The target was a stress-response A/B barrel domain-containing protein, with the sequence: MFLHVVMLQLSDAADARFHGRVQAYCQRILAECDGVAGYAFRQNAASRSDGLTHAVVAAFADSPAHDRYQVSAAHQEMKAYMAGFIERLVVFDGEIPTFA

The starting binder was a nanobody, numbered here sequentially rather than by an antibody scheme: QVQLVESGGGVVQPGRSLRLSCAASGFNFITILMGWYRQAPGKQRELVASIDVPYNIINYADSVKGRFTISRDNSKNTMYLQMNSLKPEDTAVYYCATWAVPPGSRVITLHWGQGTQVTVSS

Here is the predicted structure of the unmutated complex.
């Protein structure tokens, strides 16, 4: 399984409209991209967060599935939309064991 | 220090064209995403056009597709927005933005220009 995590700091401009649109993009990605086991956008619940307020957490069947997602229309539109609301981000990409 | 300077804004009649420029300085040259955003009075800032630099994929807002063209010149470290068939609805402050990794950093950060006014009126 290939894990993709983007931890990000949202700006104060991100309101209910922003969150609704991001959830719609998550649904499009799940519907349109093959090999996506899970895809979610969630608030960071950790107190030790370094100010990273939210995360995209995604699991792909393999690294090629993640590569196809990266160039997909749904992801590129989502990235272009979200970029103006994100002050900074860090990324984890890596293979992980499949959980039972 | 990353600095972005927009130019090319102005007042034009409907149907005319403008070309915006965004000159970038102060980075050591790793750009992840580049884009133009606009904000009309009383509205939220919205995406106009963007370039995903690693994949060279361009996105446009639906309201500008077929009229606006984003491009870049890496030798001049400059991004452009060609705005054709301008409408009163295009009136806004236009901002360039870039997502870059500063030298010695692993954090991707957003950098904004100061904005340039575009006014489309008769």
């Amino acid at each position: 399984m290939f894990l993709h995590v983007v931890m990000l700091q949202l700006s104060d401009a991100a309101d209910a409209r922003f969150h609704g649109r991001v959830q719609a993009y998550c649904q499009r990605i799940l519907a349109e991209c093959d090999g996506v086991a899970g895809y979610a956008f969630r608030q960071n619940a950790a107190s030790r967060s370094d100010g990273l307020t939210h995360a995209v957490v995604a699991a792909f069947a393999d690294s090629p599935a993640h590569d196809r997602y990266q160039v997909s229309a749904a992801h590129q539109e989502m990235k272009a939309y979200m970029a103006g609301f994100i002050e900074r981000l860090v990324v984890f990409d890596g293979e992980i064991p499949t959980f039972a | 220090q990353v600095q972005l300077v927009e130019s090319g804004g102005g007042v034009v009649q409907p149907g005319r064209s403008l070309r915006l420029s965004c000159a970038a300085s102060g980075f050591n040259f790793i750009t992840i995403l580049m884009g133009w955003y606009r904000q009309a009075p009383g509205k939220q800032r919205e995406l106009v056009a963007s370039i995903d630099v690693p994949y060279n994929i361009i996105n446009y807002a639906d309201s500008v597709k077929g009229r606006f063209t984003i491009s870049r010149d890496n030798s001049k470290n400059t991004m452009y927005l060609q705005m054709n068939s301008l409408k009163p609805e295009d009136t806004a402050v236009y901002y360039c933005a870039t997502w870059a990794v500063p030298p010695g950093s692993r954090v991707i950060t957003l950098h904004w220009g100061q904005g340039t006014q575009v006014t489309v009126s008769s």

Every effect reported here rests on how a predictive model rated the interface, so structures and outcomes alike were computed rather than measured.

## Variant 1: I108→M

Changing I108→M in the binder's CDR3 gave a variant that underperformed the starting design in silico. I108 had lain against the target's strand residue L89 and shared a backbone hydrogen bond with it, whereas the methionine variant could not be placed reliably. A β-branched side chain may suit this strand pairing better than a flexible one.

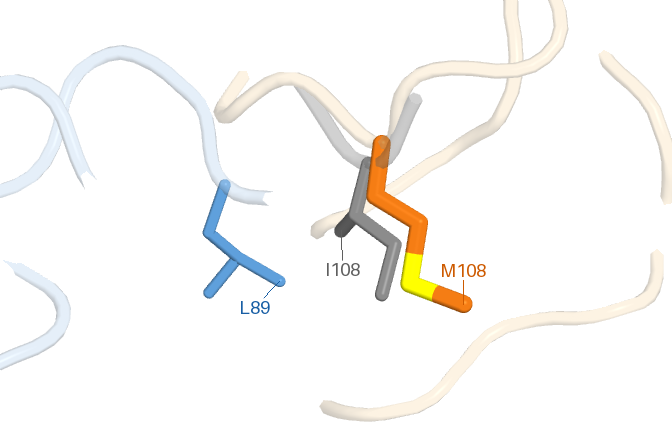
The I108→M change beside target L89, with the old side chain in gray, the new one in orange and the target in blue. These views use one predicted model apiece and draw its polar contacts as dashes; the text counts only contacts that most of the models share.

## Variant 2: D52→H

With D52→H in CDR2, the nanobody was expected to be a weaker binder than the start. D52 had formed a salt bridge with K79 and a hydrogen bond with Q76, both on a target helix. No dependable binding mode emerged for histidine, which is bulkier and lacks the negative charge that complements lysine.

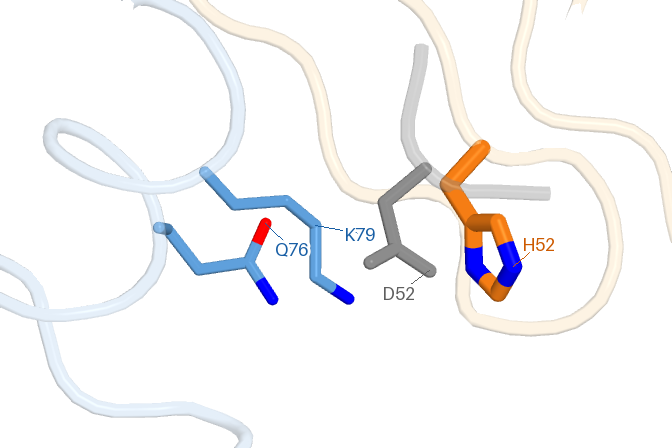
The D52→H change, overlaid on the earlier design's pose, with target Q76 and K79.

## Variant 3: W99→D

The CDR3 change W99→D underperformed in silico, leaving the start as the running best. The tryptophan had hydrogen-bonded to the backbone of target A83 and rested against A83, I86, R88 and L89. The variant's placement was uncertain, but a small, charged aspartate presumably could neither cover that surface nor replace the indole as a hydrogen-bond donor.

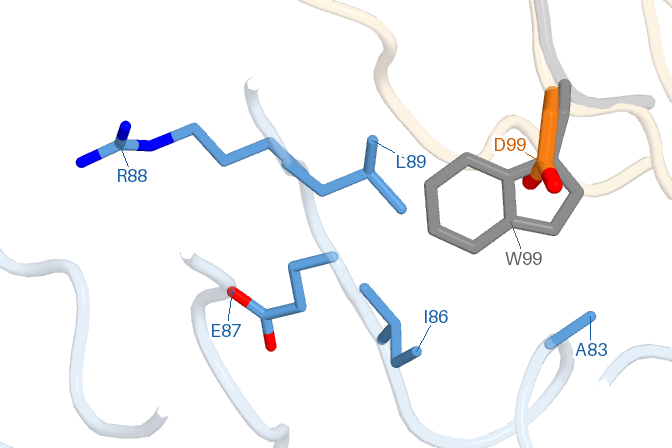
The W99→D change, overlaid on the earlier design's pose, with target A83 and I86 to L89.

## Variant 4: L110→S

The variant carrying L110→S in CDR3 outperformed the start by a wide margin in silico and became the running best. Leucine had touched target G84 while its backbone paired with that of target E87. Serine kept the pairing, settled against E87 and added a hydrogen bond to the E87 backbone. Nearby, binder W99 gained a hydrogen bond to the backbone of target I86, while losing its packing against I86 and L89. A small hydroxyl side chain seemed well matched to the polar backbone of this strand.

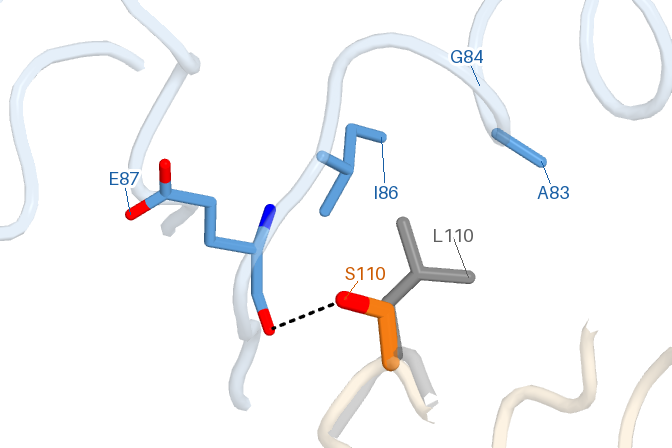
The L110→S change with target A83, G84, I86 and E87.

## Variant 5: W99→H

Made with S110 in place, W99→H in CDR3 yielded a weaker predicted binder. Tryptophan had hydrogen-bonded to the backbones of target A83 and I86. Histidine touched both residues but bonded only to A83. Binder L33 and D52 gained contact with target K79, which apparently did not compensate for losing the indole.

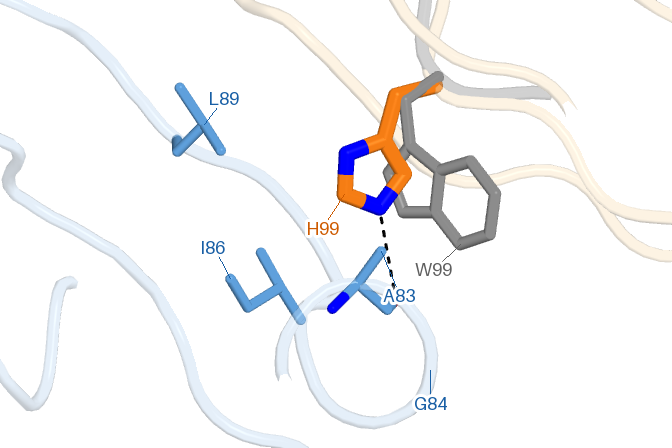
The W99→H change with target A83, G84, I86 and L89.

## Variant 6: L33→V

In CDR1, L33→V underperformed the running best in silico. Leucine had only grazed target K79 and A83, and the shorter valine grazed K79 alone. The extra reach of leucine may have helped, although such faint contacts did not clearly explain the result.

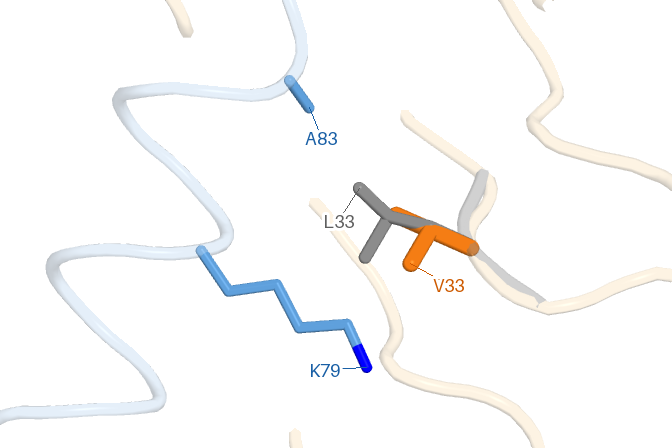
The L33→V change near target K79 and A83.

## Variant 7: D52→S

The CDR2 change D52→S was expected to weaken binding. Serine hydrogen-bonded to target Q76 and K79 but could not reproduce aspartate's salt bridge, and binder Y55 lost its contact with target Q70. Together with the histidine variant, this suggested that the position benefited from a negative charge as well as from hydrogen bonding.

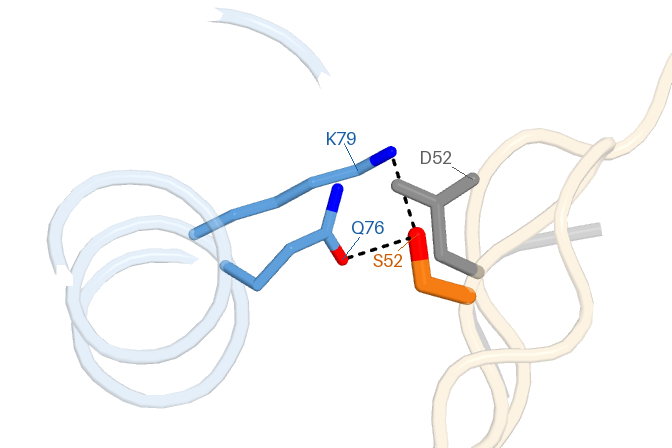
The D52→S change with target Q76 and K79.

## Variant 8: I108→R

Introducing I108→R into CDR3 produced a much weaker predicted binder. Like isoleucine, arginine lay against target L89 and paired with its backbone. Elsewhere, binder Q44 lost a hydrogen bond to the backbone of target A13, and binder N59 lost contact with target Q76. The local contacts did not account for so large a drop, though a charge beside the nonpolar L89 may have been costly.

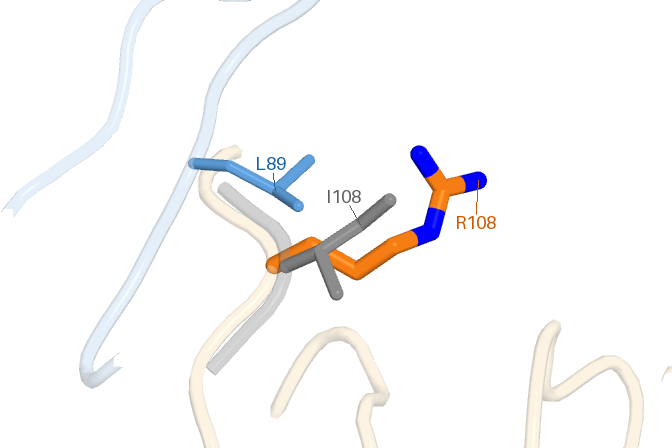
The I108→R change beside target L89.

## Variant 9: S110→F

With S110→F in CDR3, the design greatly underperformed the running best in silico. Serine had sat close against target E87, bonded to its backbone, whereas the phenylalanine variant had no well-defined position on the target. The ring offered no hydroxyl and was probably too large for so close an approach.

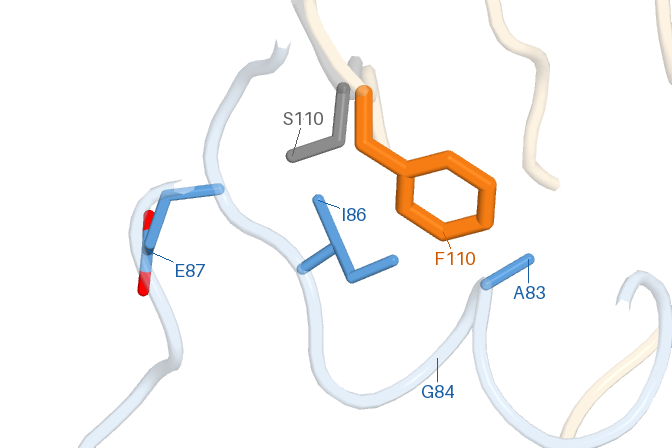
The S110→F change with target A83, G84, I86 and E87.

## Variant 10: I57→N

The I57→N variant, altered in CDR2, was expected to be a far weaker binder. Isoleucine had contacted both V71 and Q76 on the helical part of the target, while asparagine retained only Q76. Because the two side chains are similar in size, the loss of a hydrophobic contact with V71 was a likely cause.

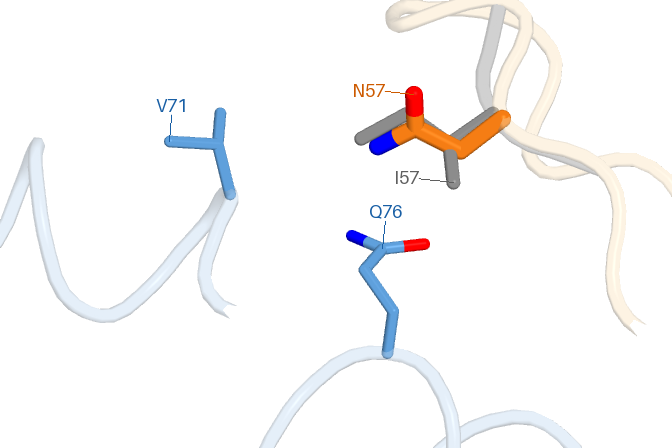
The I57→N change with target V71 and Q76.

## Variant 11: I108→K

In CDR3, I108→K underperformed heavily in silico. Isoleucine had provided both side-chain contact and backbone pairing with target L89, and no reliable complex was obtained with lysine. Methionine, arginine and lysine are all long, flexible and unbranched at the β-carbon, so their results pointed to a preference for a compact, strand-favoring hydrophobic residue.

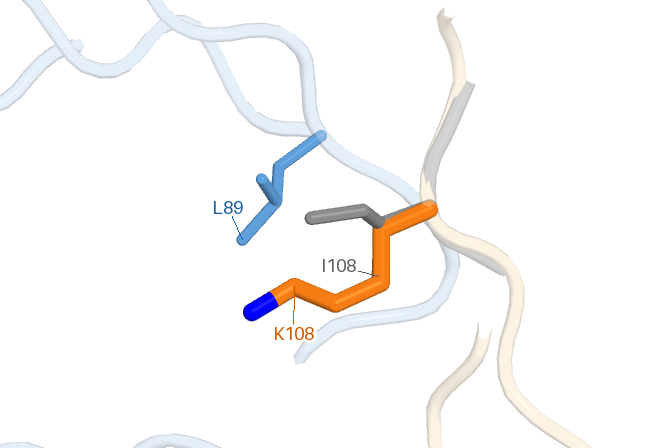
The I108→K change beside target L89.

## Variant 12: I32→L

The CDR1 change I32→L performed on a par with the running best in silico and was not carried forward. Isoleucine had only brushed target K79, and leucine made no consistent contact with the target. A neutral result was in keeping with a conservative exchange at the rim of the interface.

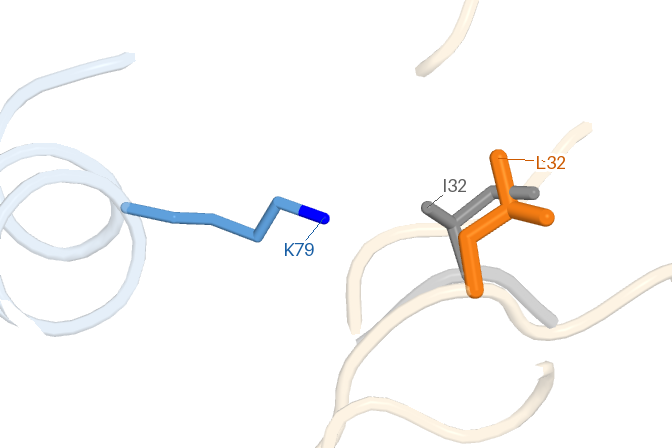
The I32→L change near target K79.

## Variant 13: S110→D

Changing S110→D in CDR3 gave a much weaker predicted binder. Serine's hydrogen bonding to the backbone of target E87 gave way to an arrangement too uncertain to interpret. Aspartate cannot normally donate a side-chain hydrogen bond as serine can, and its charge may also have been repelled by E87.

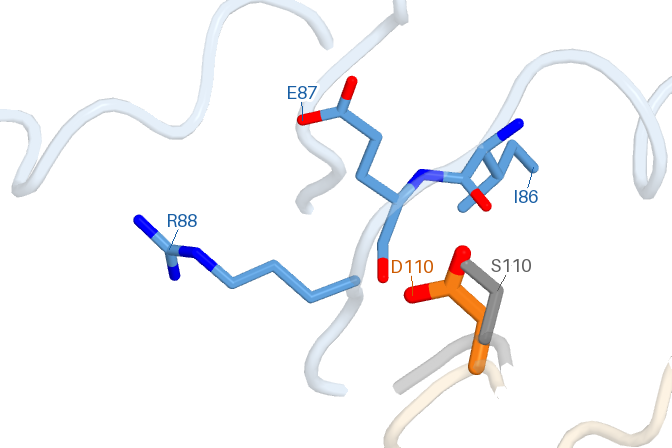
The S110→D change, overlaid on the earlier design's pose, with target I86, E87 and R88.

## Variant 14: I32→F

With I32→F in CDR1, the design outperformed the running best in silico and replaced it, carrying F32 forward alongside S110. Phenylalanine, like isoleucine, made only glancing contact with target K79, and binder N59 lost its contact with target Q76. These contacts did not explain the gain, although the ring might have helped to shape the neighboring binder loops.

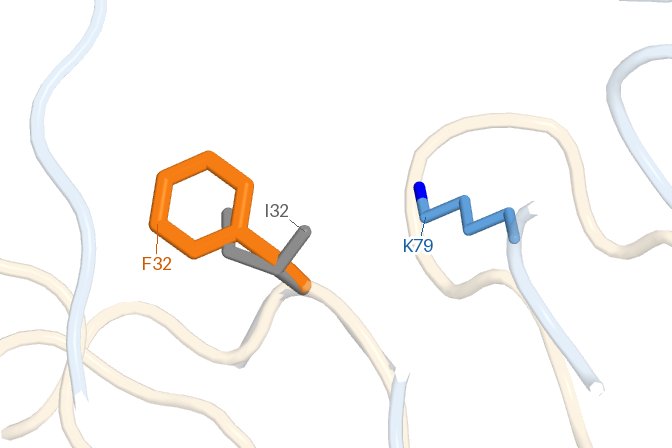
The I32→F change near target K79.

## Variant 15: W99→H with F32

Repeated in the design containing F32, the CDR3 change W99→H was expected to give a far weaker binder. This time histidine preserved tryptophan's hydrogen bonds to the backbones of target A83 and I86, as well as its packing against A83. Lost bonds therefore could not explain the drop, and the results at this position suggested that the size of the indole itself mattered.

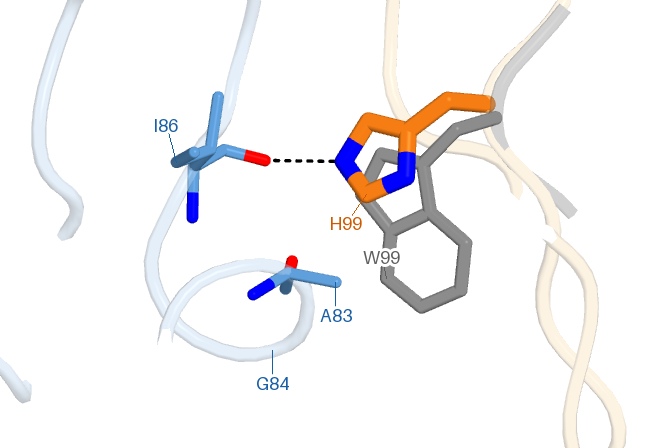
The W99→H change with target A83, G84 and I86.

## Variant 16: V107→F

The CDR3 change V107→F left predicted binding essentially unchanged and was not retained. Valine had rested on the target's strand residues R88 and V90. Phenylalanine kept both contacts and also reached target L52, so the site appeared to have room for a ring without rewarding it.

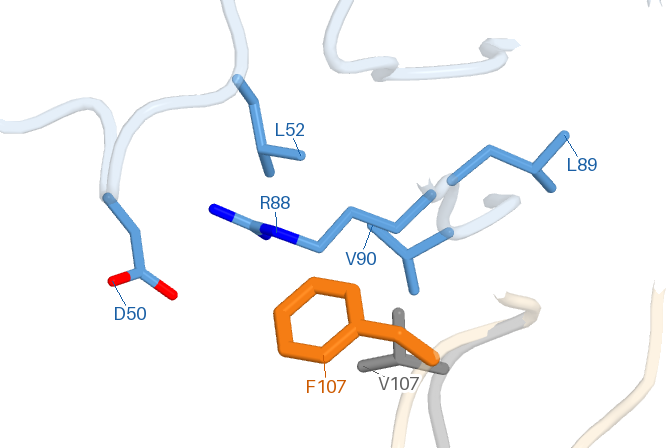
The V107→F change with target D50, L52, R88, L89 and V90.

## The resulting design and the target's preferences

The best design overall was variant 14, which combined L110→S and I32→F. It far outperformed the start in silico, and its interface was predicted with moderate confidence.

Its sequence was: QVQLVESGGGVVQPGRSLRLSCAASGFNFITFLMGWYRQAPGKQRELVASIDVPYNIINYADSVKGRFTISRDNSKNTMYLQMNSLKPEDTAVYYCATWAVPPGSRVITSHWGQGTQVTVSS

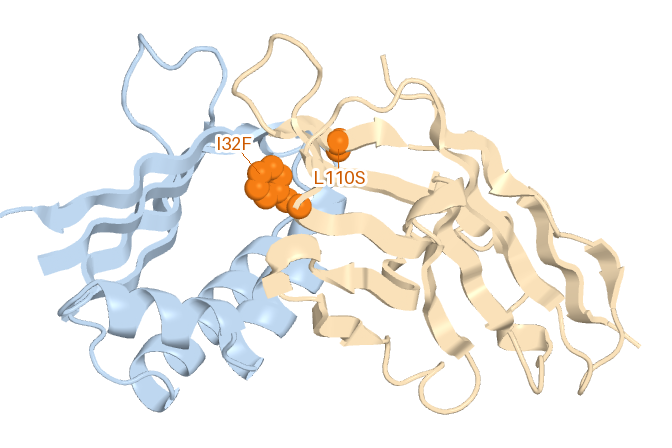
The whole final complex, with the target in pale blue, the binder in pale orange and side chains that differ from the start as orange spheres.

The predictions favored a binder that paired CDR3 with the target strand from E87 to V90 while covering the adjoining helical surface. Along the strand, they preferred a small hydroxyl residue, S110, against target E87 and a β-branched hydrophobic one, I108, against target L89. Binder position 107 accepted either valine or phenylalanine. The large indole of W99 was favored beside target A83 and I86.

On the helical surface, the predictions favored an acidic D52 opposite target K79 and a hydrophobic I57 against target V71. In CDR1, F32 and L33 were preferred for reasons the contacts left unclear. Further contacts, never varied, came from binder Y55 on target Q70 and V71, L47 and N59 on target A80, Y37 and W112 on target G84, and T109 on target R88.

By the same predictions, the choices to avoid in the binder were bulky or acidic residues at 110, long flexible and especially basic ones at 108, smaller side chains at 99 or 33, a polar residue at 57, and loss of the negative charge at 52.